# Replacements in an antibody Fv against a bacterial DUF86 protein

The antibody covers a mostly helical surface of a bacterial DUF86 domain-containing protein, spanning an acidic patch, exposed aromatic and leucine side chains, and accessible backbone near the end of a helix. All structures and binding effects here are predictions, and experiments might show otherwise.

Target: MSEITRQKIFEKLQLLDGYLSNLKQLKKEIKSPEEFLEDFHLYGLAERYLQLSCQVVLDTLNLMIIEEACEKPEDNQEAVSILFRRKVISENLASGLEGMAGFRNILVHEYGEIDRKRVYQYLLEKLELFKDFKKEILNWLKNRSL

Starting Fv: VH: QVQLQESGPGLVKPSETLSLTCTVSGFSGKRYVVHWVRQAPGKGLEWLGVILGKNIKLYNTPFTSRLTISVDTSKNQFSLKLSSVTAADTAVYYCARYGKKDSLHWGQGTLVTVSS VL: EIVLTQSPDFQSVTPKEKVTITCRASQSIGKNLHWYQQKPDQSPKLLIKHASTLDSGIPSRFSGSGSGTDFTLTINSLEAEDAATYYCQQPVKVPFTFGQGTKLEIK

Numbering is sequential along each chain.

## Light-chain Gln27→Ile + Lys93→Val

Gln27 hydrogen-bonds to the backbone of target Val108 and Tyr111, while Lys93 bonds to target Gln51 and the Leu107 backbone. The variant shows a large predicted loss, with no reliable binding pose. Neither new side chain can hydrogen-bond, which may explain this.

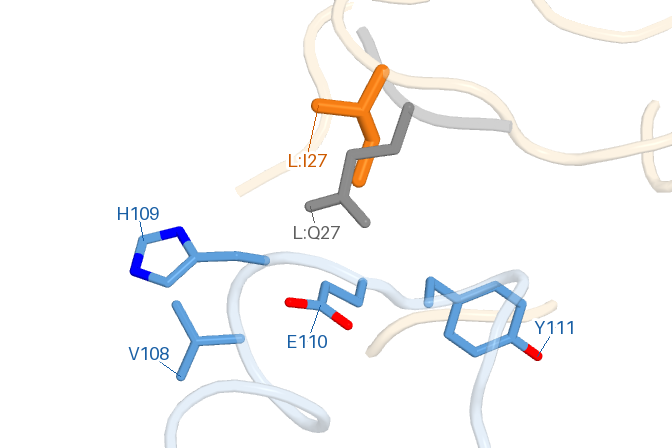
Light-chain Gln27→Ile is shown near target Val108, His109 and Tyr111, with the old side chain gray, the new one orange and the target blue. In every panel, a dashed line is a polar contact in that particular model; a bond that most other predictions lack is treated as absent in the text.

## Heavy-chain Lys57→Leu + light-chain Val94→Glu

Lys57 bonds through its backbone to target Asn22 and Tyr49, and Val94 rests against target Arg48. Predicted binding is greatly reduced, and the Fv cannot be placed confidently. Glutamate could pair with arginine, but burying its charge may cost more than that returns.

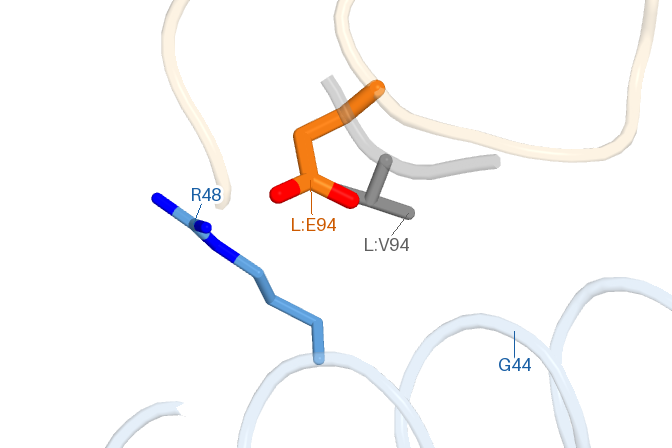
Light-chain Val94→Glu appears with target Gly44 and Arg48.

## Heavy-chain Leu58→Ile + light-chain Lys93→Ile

Leu58 nestles against target Leu45, Arg48 and Tyr49; Lys93, besides its hydrogen bonds, touches target Tyr111. This variant underperforms badly in silico, and its pose is uncertain. Branching nearer the backbone at 58 or losing the lysine's amine could be responsible.

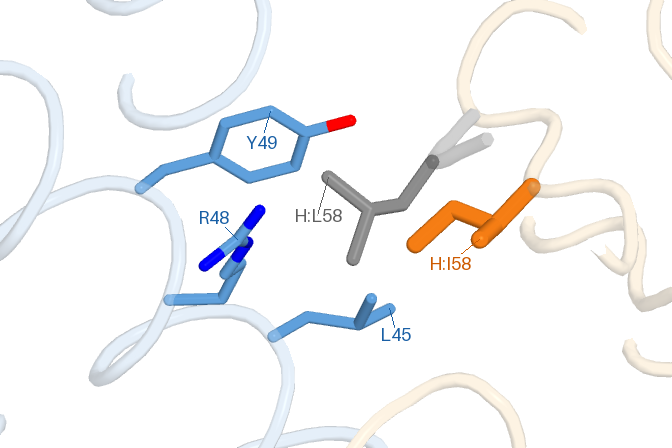
Heavy-chain Leu58→Ile appears with target Leu45, Arg48 and Tyr49.

## Heavy-chain Ile56→Met + light-chain Lys93→Met

Ile56 contacts target Gln25, Leu26 and Glu29, and Lys93 reaches target Gln51 and Leu107. The predicted loss is large, leaving no dependable pose. Methionine approximates lysine's shape without its charge, so shape alone may not suffice at 93, though position 56 could also contribute.

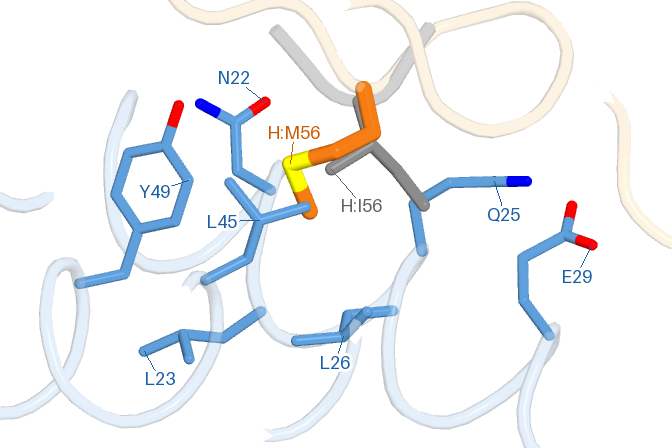
Heavy-chain Ile56→Met is drawn with target Gln25, Leu26 and Glu29.

## Heavy-chain Arg31→Val + light-chain Lys93→Asp

Arg31 forms salt bridges with target Glu29, Glu35 and Asp39, while Lys93 bonds to target backbone. Predicted binding is sharply reduced and the pose unresolved, so the starting Fv remains the best design so far. Removing positive charge probably suits this acidic surface poorly.

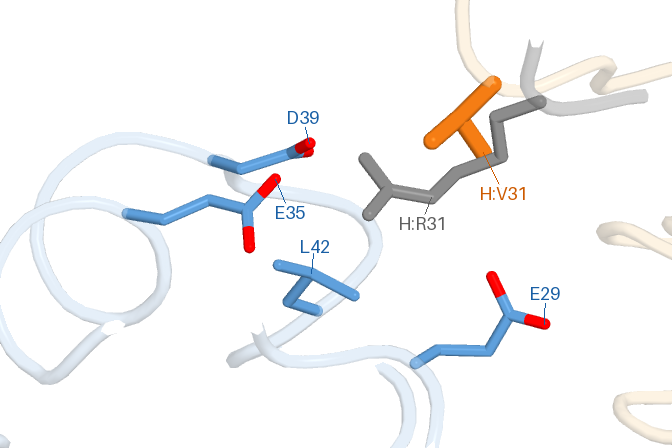
Heavy-chain Arg31→Val is overlaid on the earlier pose, near target Glu29, Glu35 and Asp39.

## Heavy-chain Leu58→Gln + Tyr98→Arg

Leu58 lies against target Leu45, Arg48 and Tyr49, and Tyr98 against target Phe40 and His41. A large predicted loss follows, without a trustworthy pose. Both replacements bring strongly polar groups to sites that likely prefer hydrophobic or aromatic packing.

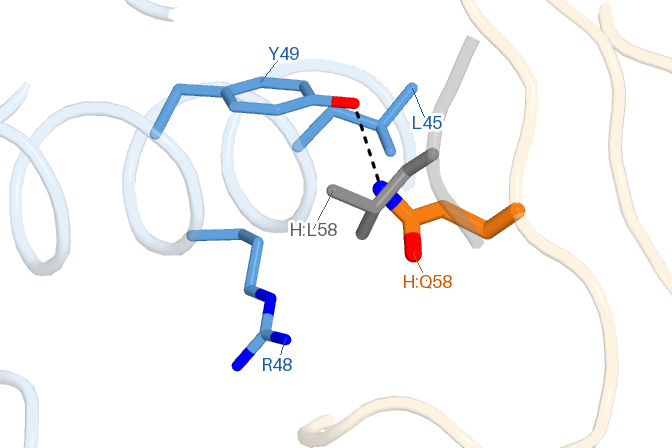
Heavy-chain Leu58→Gln is shown with target Leu45, Arg48 and Tyr49.

## Heavy-chain Tyr98→Trp + light-chain Val92→Ala

Tyr98 meets target Phe40 and His41, and Val92 meets target Tyr111. The variant outperforms the start in silico, and both replacements are kept. The new residues retain those partners. Light-chain Asn32 gains a hydrogen bond to target Tyr111, and light-chain Lys93 trades target Gln51 for the Val108 backbone. A broader ring paired with a smaller side chain may let the loops settle better.

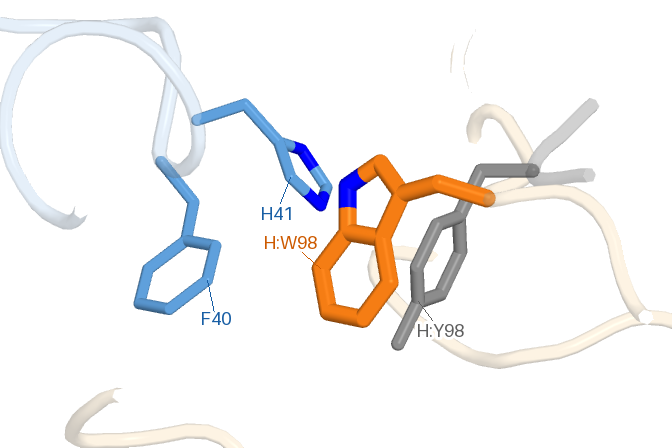
Heavy-chain Tyr98→Trp appears with target Phe40 and His41.

## Heavy-chain Lys57→Trp + light-chain Asn32→Tyr

The Lys57 backbone bonds to target Asn22 and Tyr49, and Asn32 to target Tyr111. Predicted binding is essentially unchanged; neither replacement is kept. Trp57 preserves the backbone bonds, which need no particular side chain. Tyr32 only grazes target Tyr111, suggesting the asparagine's bond is dispensable.

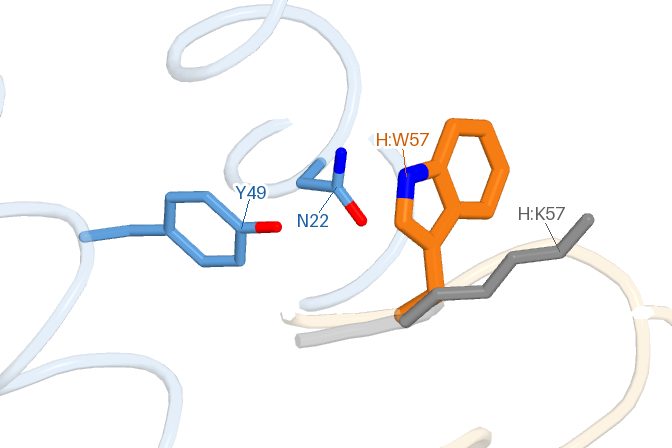
Heavy-chain Lys57→Trp is drawn with target Asn22 and Tyr49.

## Light-chain Ala92→Tyr + Phe96→Leu

Ala92 touches target Tyr111, and Phe96 target Phe40. The variant roughly matches the best design so far in silico and is set aside. Leu96 keeps its partner, and Tyr92 adds hydrogen bonds with target Ile114 and Arg116. Light-chain Gln27 and Asn32 lose theirs, perhaps cancelling the benefit.

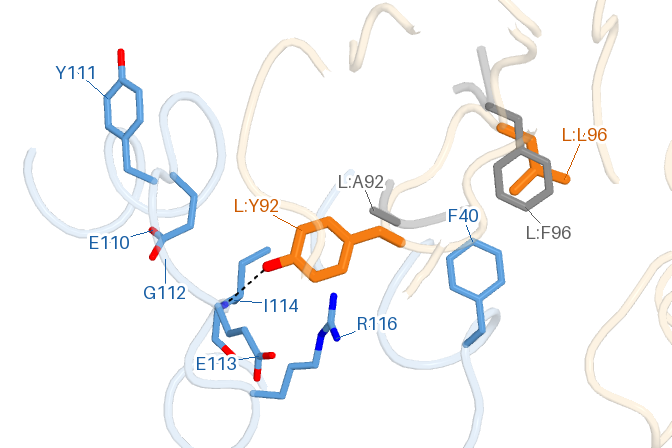
Light-chain Ala92→Tyr + Phe96→Leu appear with target Phe40, Tyr111, Ile114 and Arg116.

## Heavy-chain Asn55→Lys + light-chain Lys93→Arg

Asn55 only brushes target Asn22 and Gln25; Lys93 bonds to the backbone of target Leu107 and Val108. Predicted binding is improved, and both replacements carry forward. Lys55 lies against target Gln25, while Arg93 keeps the Leu107 bond and forms a salt bridge with target Glu47. Arginine's wider charged group may suit this site, although either replacement could supply the gain.

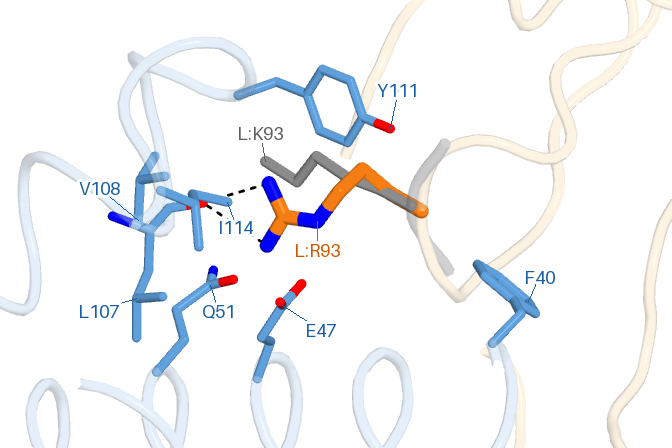
Light-chain Lys93→Arg is shown with target Glu47, Leu107, Val108 and Tyr111.

## Heavy-chain Gly53→Asn + light-chain Pro95→Leu

Gly53 has no consistent target contact, and Pro95 rests on target Arg48. The pair brings a predicted gain and is retained. Asn53 hydrogen-bonds to target Glu29, whereas Leu95 hardly reaches Arg48. Light-chain Arg93 regains the target Val108 backbone and loses its salt bridge, which thus seems unnecessary. The added bonds or a loop freed from proline may account for the gain.

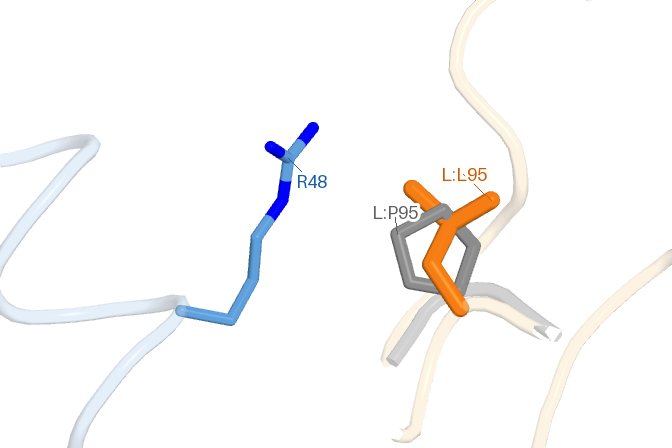
Light-chain Pro95→Leu appears with target Arg48.

## Heavy-chain Leu58→Phe + light-chain Ala92→Val

Leu58 contacts target Leu45, Arg48 and Tyr49, and Ala92 target Tyr111. The variant underperforms in silico and is dropped. Both new residues keep these partners, but heavy-chain Arg31 loses its salt bridge to target Glu29, and light-chain Gln27 loses contacts with target Val108 and His109. Extra bulk may shift the Fv enough to loosen its edges.

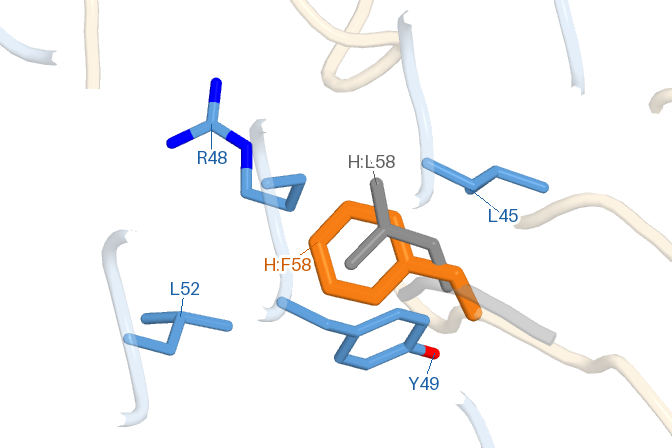
Heavy-chain Leu58→Phe is drawn with target Leu45, Arg48 and Tyr49.

## Light-chain Gln27→Leu + Phe96→His

Gln27 bonds to target backbone and touches target His109; Phe96 meets target Phe40. Predicted binding is about unchanged, and the pair is not adopted. Both packing contacts survive while the glutamine's hydrogen bonds vanish. This hints that Lys93→Val drove the first variant's loss, though the background differs.

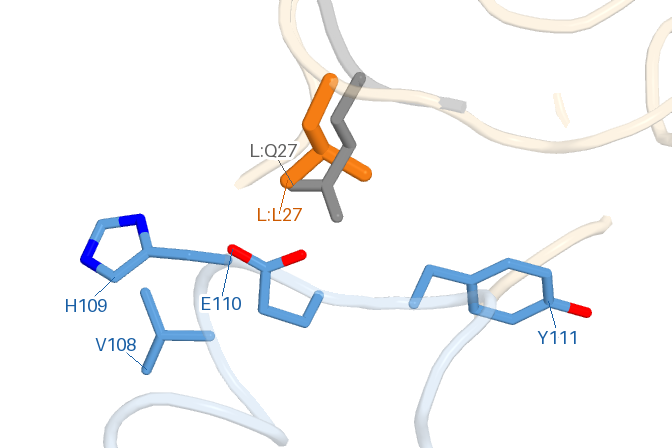
Light-chain Gln27→Leu is shown with target Val108, His109 and Tyr111.

## Heavy-chain Val34→Ile + Asn53→Ser

Val34 makes no lasting target contact, and Asn53 bonds to target Glu29. There is no clear predicted gain or loss, so the best design so far stands. Ile34 likewise stays out of the interface, and Ser53 keeps the bond, suggesting that either small donor serves.

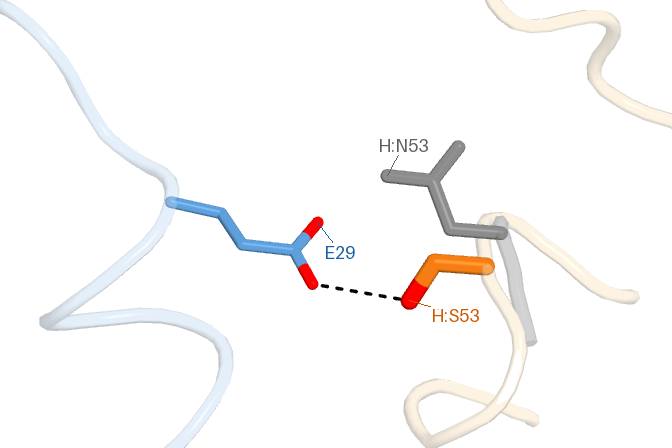
Heavy-chain Asn53→Ser appears with target Glu29.

## Heavy-chain Leu58→Ser + light-chain Arg93→Glu

Leu58 covers target Leu45, Arg48 and Tyr49, while Arg93 bonds to the backbone of target Leu107 and Val108. Predicted binding is reduced, and the variant is discarded. Ser58 hydrogen-bonds to target Arg48 and Glu93 to target Tyr111. These bonds probably cannot make up for the lost packing and backbone bonds: serine is small, and a carboxylate cannot donate to carbonyls.

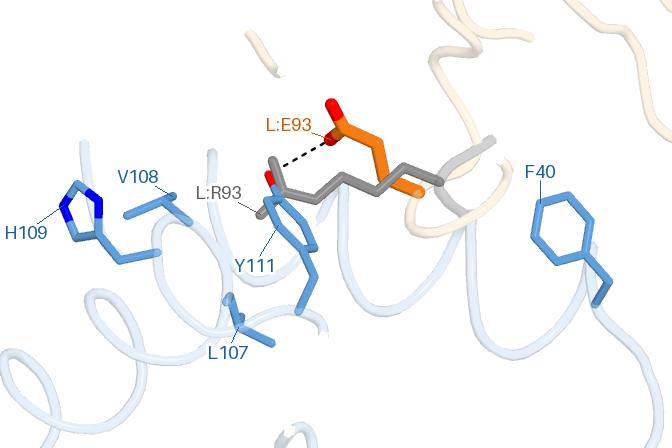
Light-chain Arg93→Glu is drawn with target Leu107, Val108 and Tyr111.

## The resulting design

Best design overall: VH: QVQLQESGPGLVKPSETLSLTCTVSGFSGKRYVVHWVRQAPGKGLEWLGVILNKKIKLYNTPFTSRLTISVDTSKNQFSLKLSSVTAADTAVYYCARWGKKDSLHWGQGTLVTVSS VL: EIVLTQSPDFQSVTPKEKVTITCRASQSIGKNLHWYQQKPDQSPKLLIKHASTLDSGIPSRFSGSGSGTDFTLTINSLEAEDAATYYCQQPARVLFTFGQGTKLEIK

It carries heavy-chain Gly53→Asn + Asn55→Lys + Tyr98→Trp and light-chain Val92→Ala + Lys93→Arg + Pro95→Leu. It far outperforms the start in silico, with a confidently modelled interface.

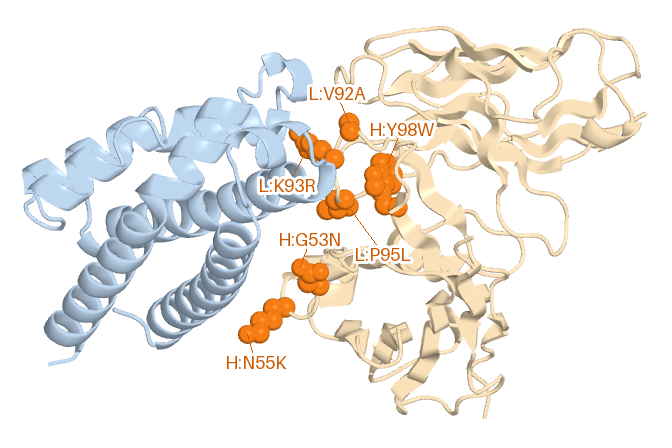
The final complex shows the target in pale blue, the Fv in pale orange and the replaced side chains as orange spheres.

Because replacements come in pairs, preferences at single positions are inferences. On the heavy chain, the predictions favor arginine at 31 facing target Glu29, Glu35 and Asp39, a small hydrogen-bond donor at 53, leucine at 58 against target Leu45, Arg48 and Tyr49, and a large aromatic at 98 on target Phe40 and His41. On the light chain, they favor a long, positive donor at 93 for the target backbone at Leu107 and Val108, and a compact hydrophobic residue at 94. Heavy-chain 57 and light-chain 27, 32 and 96 appear more tolerant.

The predictions argue against nonpolar or acidic residues at light-chain 93, an acid at light-chain 94, removing the charge at heavy-chain 31, and altering the shape or polarity of heavy-chain Leu58.